The target was a Fis family transcriptional regulator from the Terrabacteria group, possibly a single domain of the full protein. Its binding site combined a largely nonpolar loop near the N terminus with a neighbouring helical surface bearing both hydrophobic and charged side chains.

The target sequence was: MTRRRYPVLTRDPITGGELIVTRLEGPESGVVIEGEFTLGWIARLTPDQLDFVGVLVRNRGNVQKVAVELGVAYNTARARLDDIVTSLGGAPDAEPPAPPPAPGPSRIDVLQRLRDGEIDFQTAMRLIEEGRR

The starting binder was a nanobody with the sequence: QVQLQESGGGLVQPGGSLRLSCAASGDMSNVLAVGWYRQAPGHQRELVAVKLINGKEKYTESVKGRFTISRDNARKMVYLQMNSLKPEDTAVYYCNAILIIGSPFFGDAAHYWGQGTQVTVSS

Predicted complex (target, then binder):
Amino acid sequence: MTRRRYPVLTRDPITGGELIVTRLEGPESGVVIEGEFTLGWIARLTPDQLDFVGVLVRNRGNVQKVAVELGVAYNTARARLDDIVTSLGGAPDAEPPAPPPAPGPSRIDVLQRLRDGEIDFQTAMRLIEEGRR
Amino acid sequence: QVQLQESGGGLVQPGGSLRLSCAASGDMSNVLAVGWYRQAPGHQRELVAVKLINGKEKYTESVKGRFTISRDNARKMVYLQMNSLKPEDTAVYYCNAILIIGSPFFGDAAHYWGQGTQVTVSS
């Protein structure tokens, strides 16, 4: 009978407190490691914060993409990241991060479209101005 | 999805006994623990007894030696035998099951509760 595998619990479900790992097994090698092991930094984060970390890494640290994936405002995603940094013992950012640059066509693309007659001059100037910080 | 239904509550004199029963329906294959909690008016819900999947039992200090939790896996039943009852045991008693659930990255636990059964211990 094969038991279903679940992602590891990070908190004691009865008390909300710490879990200690006492046994690890390598299924391919058959190795058994016994002792008392903590979950380290994982134990410092709530399950919701751990989920956020996974989403952040999946998006290669791009907080704007995290915000899009989670359906929240950029500032909300940034604040969640800042809370996680604090929980891991990091110093809070002393200066707010700059907002990400607005997505837009590259300057080359805009100028190409102007040359090709797809957009007028006023539109091209607006798109170039939006691409500057 | 787990549903829990308690029975066996009632009025009893001090020194008396009651046996609470909890019928579980649904998939219990992921269970980590089963237990009983109680809540008296004006108080927070408190753990009374828990039985872990490995068979280990824990009891709150005030009920040790008087209460016994047991489980019948084949019938999906959880029991609380309550002996030497005291007026301080008067409360609504809730059956609880804790199951492991998956998440995208790390595990979590789900608590399932019954509706509660009243136990009243009075002279």

Residues were numbered sequentially along each chain, without an antibody numbering scheme. All structures and outcomes described here were computed predictions, and none was measured in an experiment.

The starting nanobody engaged the site mainly through CDR3. Its Ile100 lay against target Tyr6 and Leu9, while Gly107 formed backbone hydrogen bonds with target Pro7 and Val8. Binder Ile98 and Ala109 met target Pro13, whose backbone was hydrogen-bonded to binder His111. Binder Phe105 rested on Asp51 and Gly54 of the target, and Phe106 reached both the loop and the helical surface. Outside CDR3, Asn30 hydrogen-bonded to target Tyr6 and Val50 touched target Ile14. Each candidate was made from, and compared with, the best design so far, termed the working design.

The first candidate, Phe106Ile, was predicted to impair binding. The CDR3 phenylalanine had bridged Val8 and Thr10 of the target loop and the helical residues Ile42 and Leu50. With isoleucine, the complex could not be modelled reliably. A smaller, branched side chain probably could not fill the space spanned by the ring, and Phe106 was retained.

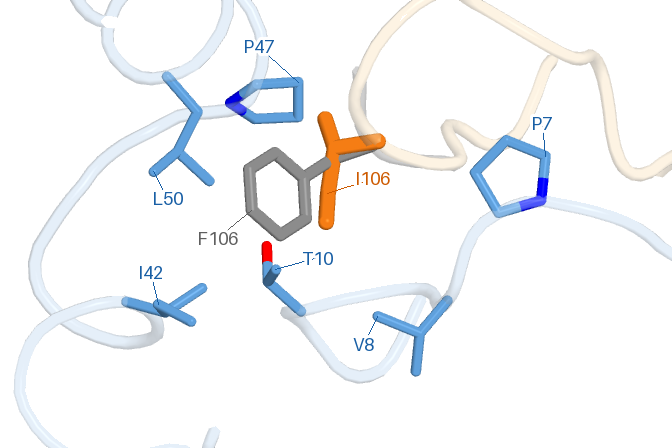
Phe106Ile is shown with the old side chain in gray, the new one in orange, and target residues including Val8, Thr10, Ile42 and Leu50 in blue. Only one of the repeated predictions is pictured each time, with dashes for its possible hydrogen bonds; the description keeps to bonds found in a majority of the models.

With Ser103Arg in CDR3, predicted affinity increased. The serine had only grazed target Pro7, whereas arginine lay against target Pro47 and Asp51 and formed salt bridges with Asp48 and Asp51. A long, positively charged side chain suited this acidic patch, apparently enough to outweigh the loss of the hydrogen bond from binder Asn30 to target Tyr6. This candidate became the working design.

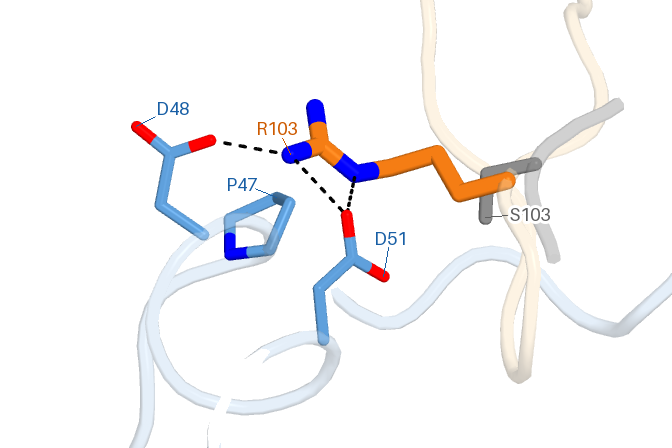
Ser103Arg is shown beside target Pro47, Asp48 and Asp51.

Leu32Tyr/Ile100Glu left predicted affinity essentially unchanged. In CDR1, Leu32 had been at the fringe of target Leu9 and Pro13, and tyrosine made firmer contact with Leu9. Glu100 kept target Tyr6 but gave up Leu9. Elsewhere, binder Asn30 regained its hydrogen bond, Ile98 reached target Ile14, and Ala109 lost target Pro13. These gains and losses may have cancelled, and neither substitution was kept.

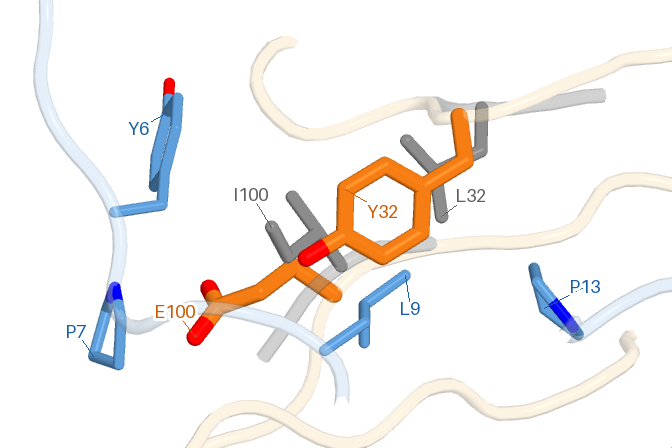
Leu32Tyr/Ile100Glu is shown with target Tyr6, Pro7, Leu9 and Pro13.

Ile100Thr alone had no appreciable predicted effect. The smaller, more polar threonine stayed against target Tyr6 but no longer reached Leu9, which suggested that the contact between isoleucine and Leu9 had contributed little. The working design kept Ile100.

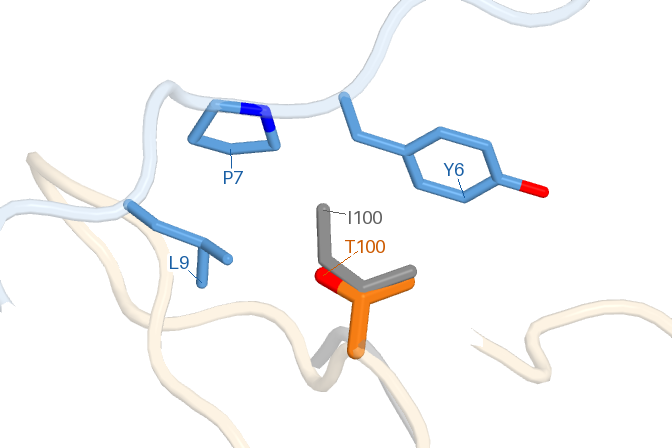
Ile100Thr is shown beside target Tyr6, Pro7 and Leu9.

The Leu32Val/Ile100Trp candidate was expected to bind about as well as the working design. Tryptophan preserved the contacts with target Tyr6 and Leu9, extended onto Pro7 and hydrogen-bonded to its backbone, and binder Asn30 again bonded to Tyr6. Val32 kept only a marginal contact with target Pro13. The contacts did not explain why these additions brought no net benefit, and the pair was set aside.

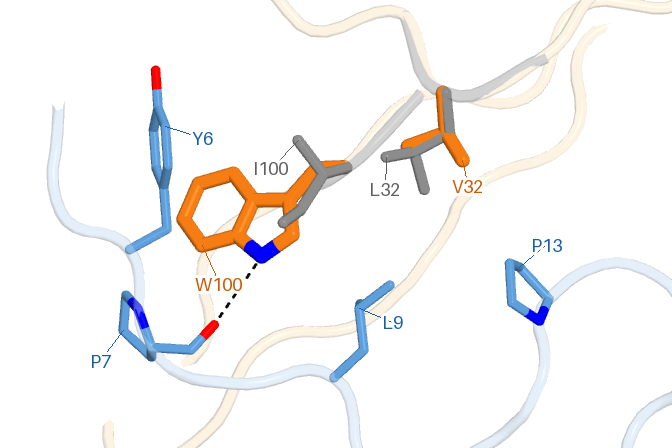
Leu32Val/Ile100Trp is shown with target Tyr6, Pro7, Leu9 and Pro13, with the old binder superimposed on the new pose.

For Ala109Lys, the predicted effect was strongly negative. The small CDR3 alanine had sat against target Pro13, and no dependable binding geometry emerged for the lysine variant. The likeliest inference was that a long, charged side chain could not be accommodated where a methyl group had met the proline ring. Alanine was retained.

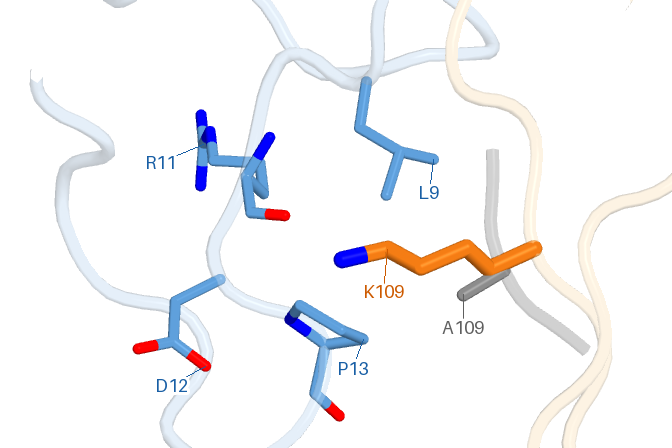
Ala109Lys is overlaid on the earlier design's pose, near target Leu9, Arg11, Asp12 and Pro13.

Ile98Ser/Gly107Leu was predicted to impair binding severely and was discarded. Ile98 had covered target Pro13, and Gly107 had paired with the backbone of target Val8, but the variant could not be placed on the target with confidence. Serine removed nonpolar surface, while leucine added bulk where two backbones approached closely. Either change could have been responsible.

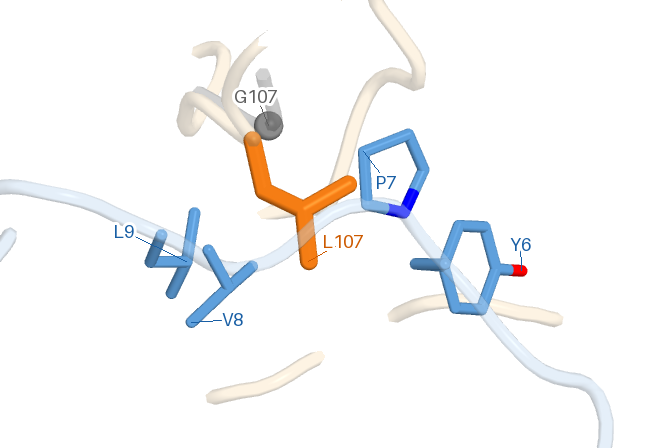
Gly107Leu is overlaid on the earlier design's pose, beside target Tyr6, Pro7, Val8 and Leu9.

The candidate carrying Pro104Leu/Asp108Pro was expected to be a much weaker binder. In the working design, these CDR3 residues touched target Asp51 and Pro47, respectively, whereas the variant's position was too uncertain for contacts to be assigned. Because proline restricts the backbone, removing one and introducing another may have reshaped the segment carrying binder Phe105, Phe106 and Gly107. Neither substitution was carried forward.

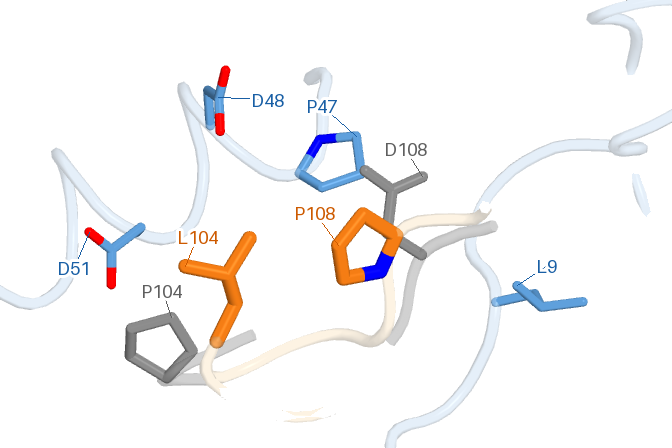
Pro104Leu/Asp108Pro is shown with target Leu9, Pro47, Asp48 and Asp51.

With Ile98Phe, predicted affinity decreased. Phenylalanine met target Pro13 just as isoleucine had, so the contacts offered no direct explanation. The larger, flat ring may have fitted this part of the loop less well than a branched aliphatic group, and Ile98 stayed.

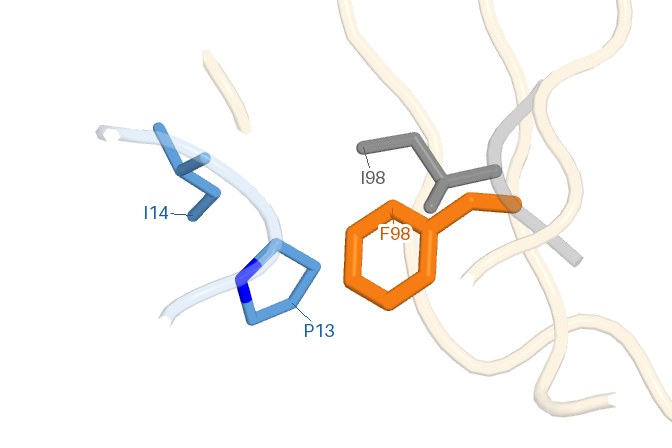
Ile98Phe is shown beside target Pro13 and Ile14.

Val50Ala/Ile100Tyr was predicted to improve binding. Tyrosine maintained the contacts with target Tyr6 and Leu9 and added a hydrogen bond to the backbone of Pro7. In CDR2, Val50 had by then only brushed target Ile14, and alanine made no persistent contact. Binder Leu32 and Ile98 also settled against target Pro13 and Ile14, respectively. The new hydrogen bond was a plausible contributor, but tryptophan had made a similar one without net gain, so the benefit could not be assigned to it or to either substitution alone. Both entered the working design.

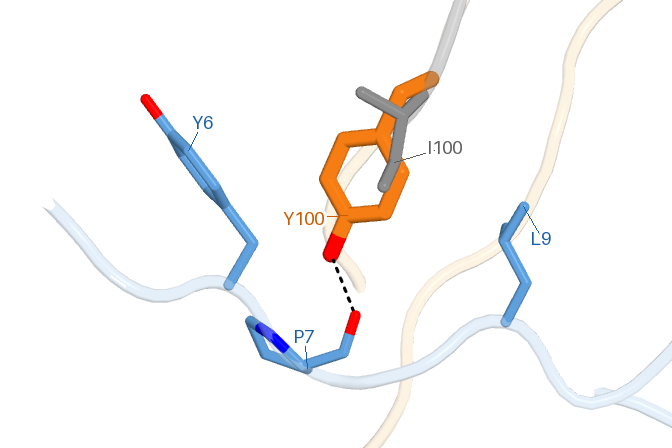
Ile100Tyr is shown beside target Tyr6, Pro7 and Leu9.

The predicted effect of Tyr100Trp/Gly107Asn was strongly negative, and the pair was rejected. The original residues had hydrogen-bonded to the target backbone at Pro7 and Val8, while the variant gave no trustworthy model of the complex. Since tryptophan had been tolerated at position 100 in an earlier background, suspicion fell mainly on the loss of Gly107. Close backbone pairing may have required the small size or conformational freedom of glycine, although this position was not changed in isolation.

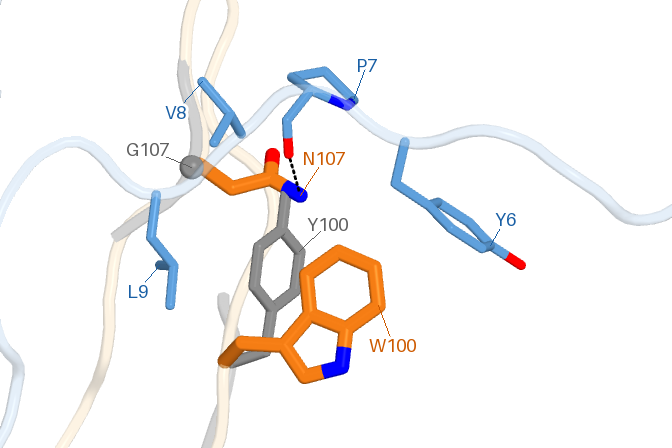
Tyr100Trp/Gly107Asn is shown with target Tyr6, Pro7, Val8 and Leu9.

The Leu52Ala/Pro104Lys candidate was expected to be a stronger binder. Position 52 in CDR2 remained at the edge of target Ile14. Lys104 kept the contact with target Asp51, added one with Val55 and formed a backbone hydrogen bond to Asp51, plausibly through the amide hydrogen that proline lacks. It also lay near the like charge of target Arg58, so the gain was not obviously electrostatic. Meanwhile, binder Leu32 gained contact with target Leu9, and binder Ala33 and Ala50 with target Ile14, perhaps because the smaller Ala52 allowed a closer approach. The two contributions were not separated, and both substitutions were adopted.

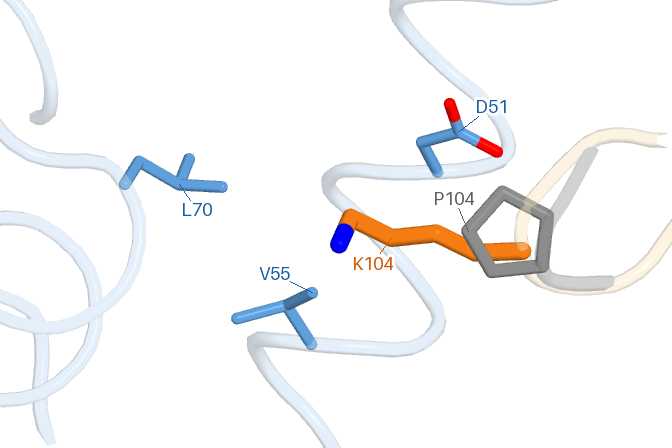
Pro104Lys is shown beside target Asp51, Val55 and Leu70.

Tyr100Met decreased predicted affinity. Methionine still lay against target Tyr6 and Leu9 but lost both the contact with Pro7 and the hydrogen bond to its backbone. Binder Leu32 also drew away from target Leu9, Arg103 no longer rested on target Asp48, and Lys104 lost its hydrogen bond to target Asp51. New hydrogen bonds from binder Asn30 and Gly107 to target Tyr6 and Pro7 evidently did not compensate. This single substitution supported a role for the tyrosine itself, possibly in seating the wider interface, and Tyr100 was kept.

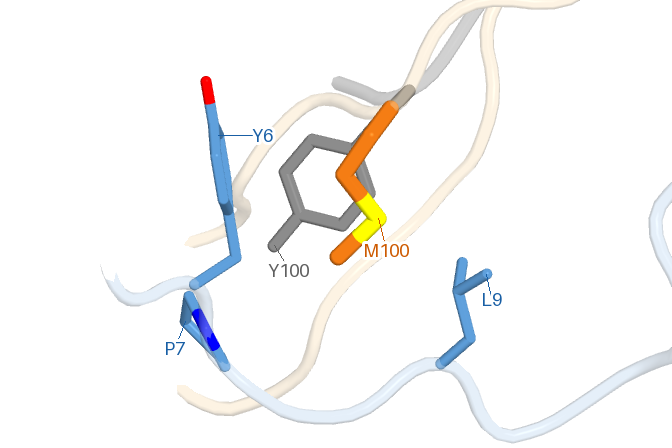
Tyr100Met is shown beside target Tyr6, Pro7 and Leu9.

Phe106Tyr/Asp108Met was predicted to impair binding greatly. Tyr106 touched the same target residues as phenylalanine, and Met108 remained on target Pro47, but binder Arg103 lost its close packing against target Pro47, Asp48 and Asp51. A hydroxyl group may have been costly in the mostly nonpolar surroundings of position 106, or Asp108 may have helped to orient the arginine. The candidate could not distinguish these possibilities and was dropped.

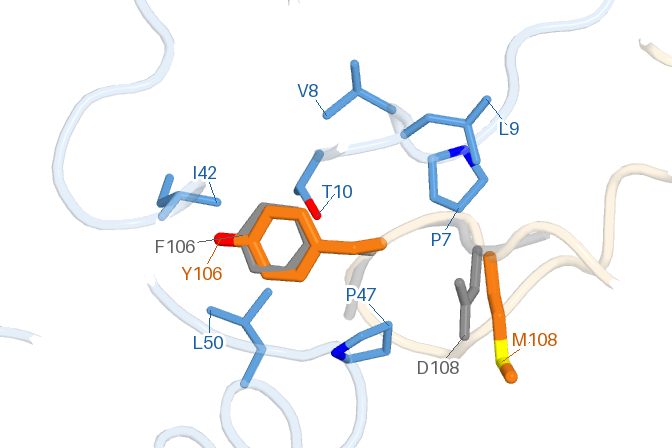
Phe106Tyr/Asp108Met is shown with target residues including Val8, Thr10, Ile42, Pro47 and Leu50.

With Ala109Asp, predicted affinity decreased sharply, and alanine was again retained. Aspartate still touched target Pro13, so the contacts alone did not account for the loss. Taken with the lysine result, this suggested that the position tolerated added bulk or charge poorly, whatever the sign. A proline ring would offer a charged group little in exchange for the water it shed.

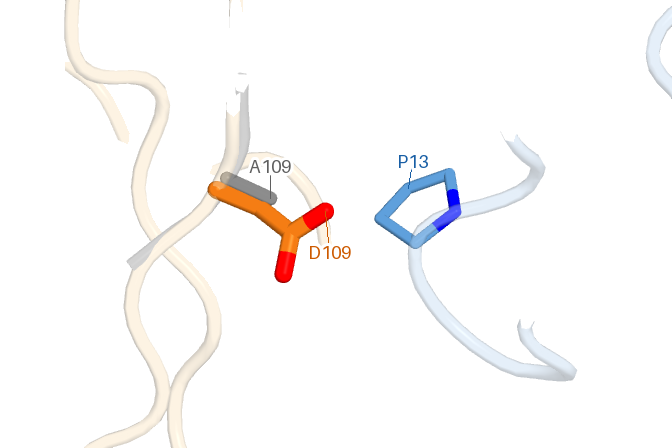
Ala109Asp is shown beside target Pro13.

The best design overall carried Val50Ala/Leu52Ala/Ile100Tyr/Ser103Arg/Pro104Lys. It was expected to be a much stronger binder than the starting nanobody, and its interface was modelled with confidence.

Its sequence was: QVQLQESGGGLVQPGGSLRLSCAASGDMSNVLAVGWYRQAPGHQRELVAAKAINGKEKYTESVKGRFTISRDNARKMVYLQMNSLKPEDTAVYYCNAILYIGRKFFGDAAHYWGQGTQVTVSS

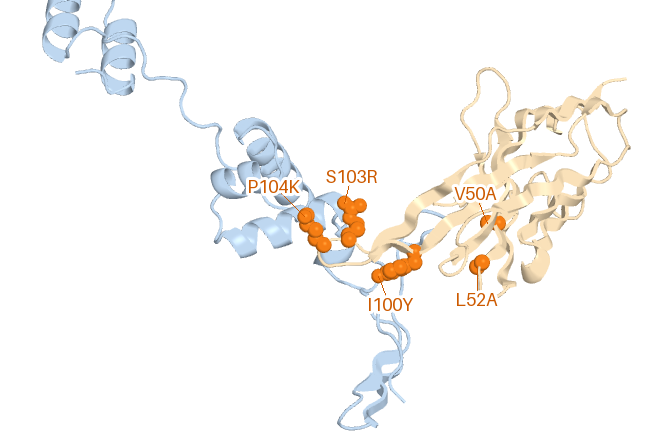
The whole final complex is shown with the target in pale blue, the binder in pale orange and the side chains that differ from the start as orange spheres.

Taken together, the predictions favoured a binder whose CDR3 held the target loop and helical surface at once. Phenylalanine at binder position 106 bridged the two, next to a glycine at 107 that paired with the backbone of target Val8. Around target Pro13, the preferred binder residues were aliphatic, with isoleucine at 98 and a small alanine at 109, accompanied by the hydrogen bond from His111. Position 100 accepted varied side chains in earlier backgrounds, but the best design used tyrosine, which combined nonpolar contact with a hydrogen bond to the backbone of target Pro7.

On the helical side, the predictions favoured arginine at binder position 103 to pair with target Asp48 and Asp51, with Phe105 lying nearby. Lysine at 104 and alanines at 50 and 52, the latter two near target Ile14, were supported only as members of paired substitutions. The changes to avoid were a charged residue at 109, phenylalanine at 98, methionine in place of Tyr100 and isoleucine at 106. Less certainly, because they were tested only in combination, the predictions also disfavoured tyrosine at 106, leucine at 104 and the replacement of Gly107 or Asp108.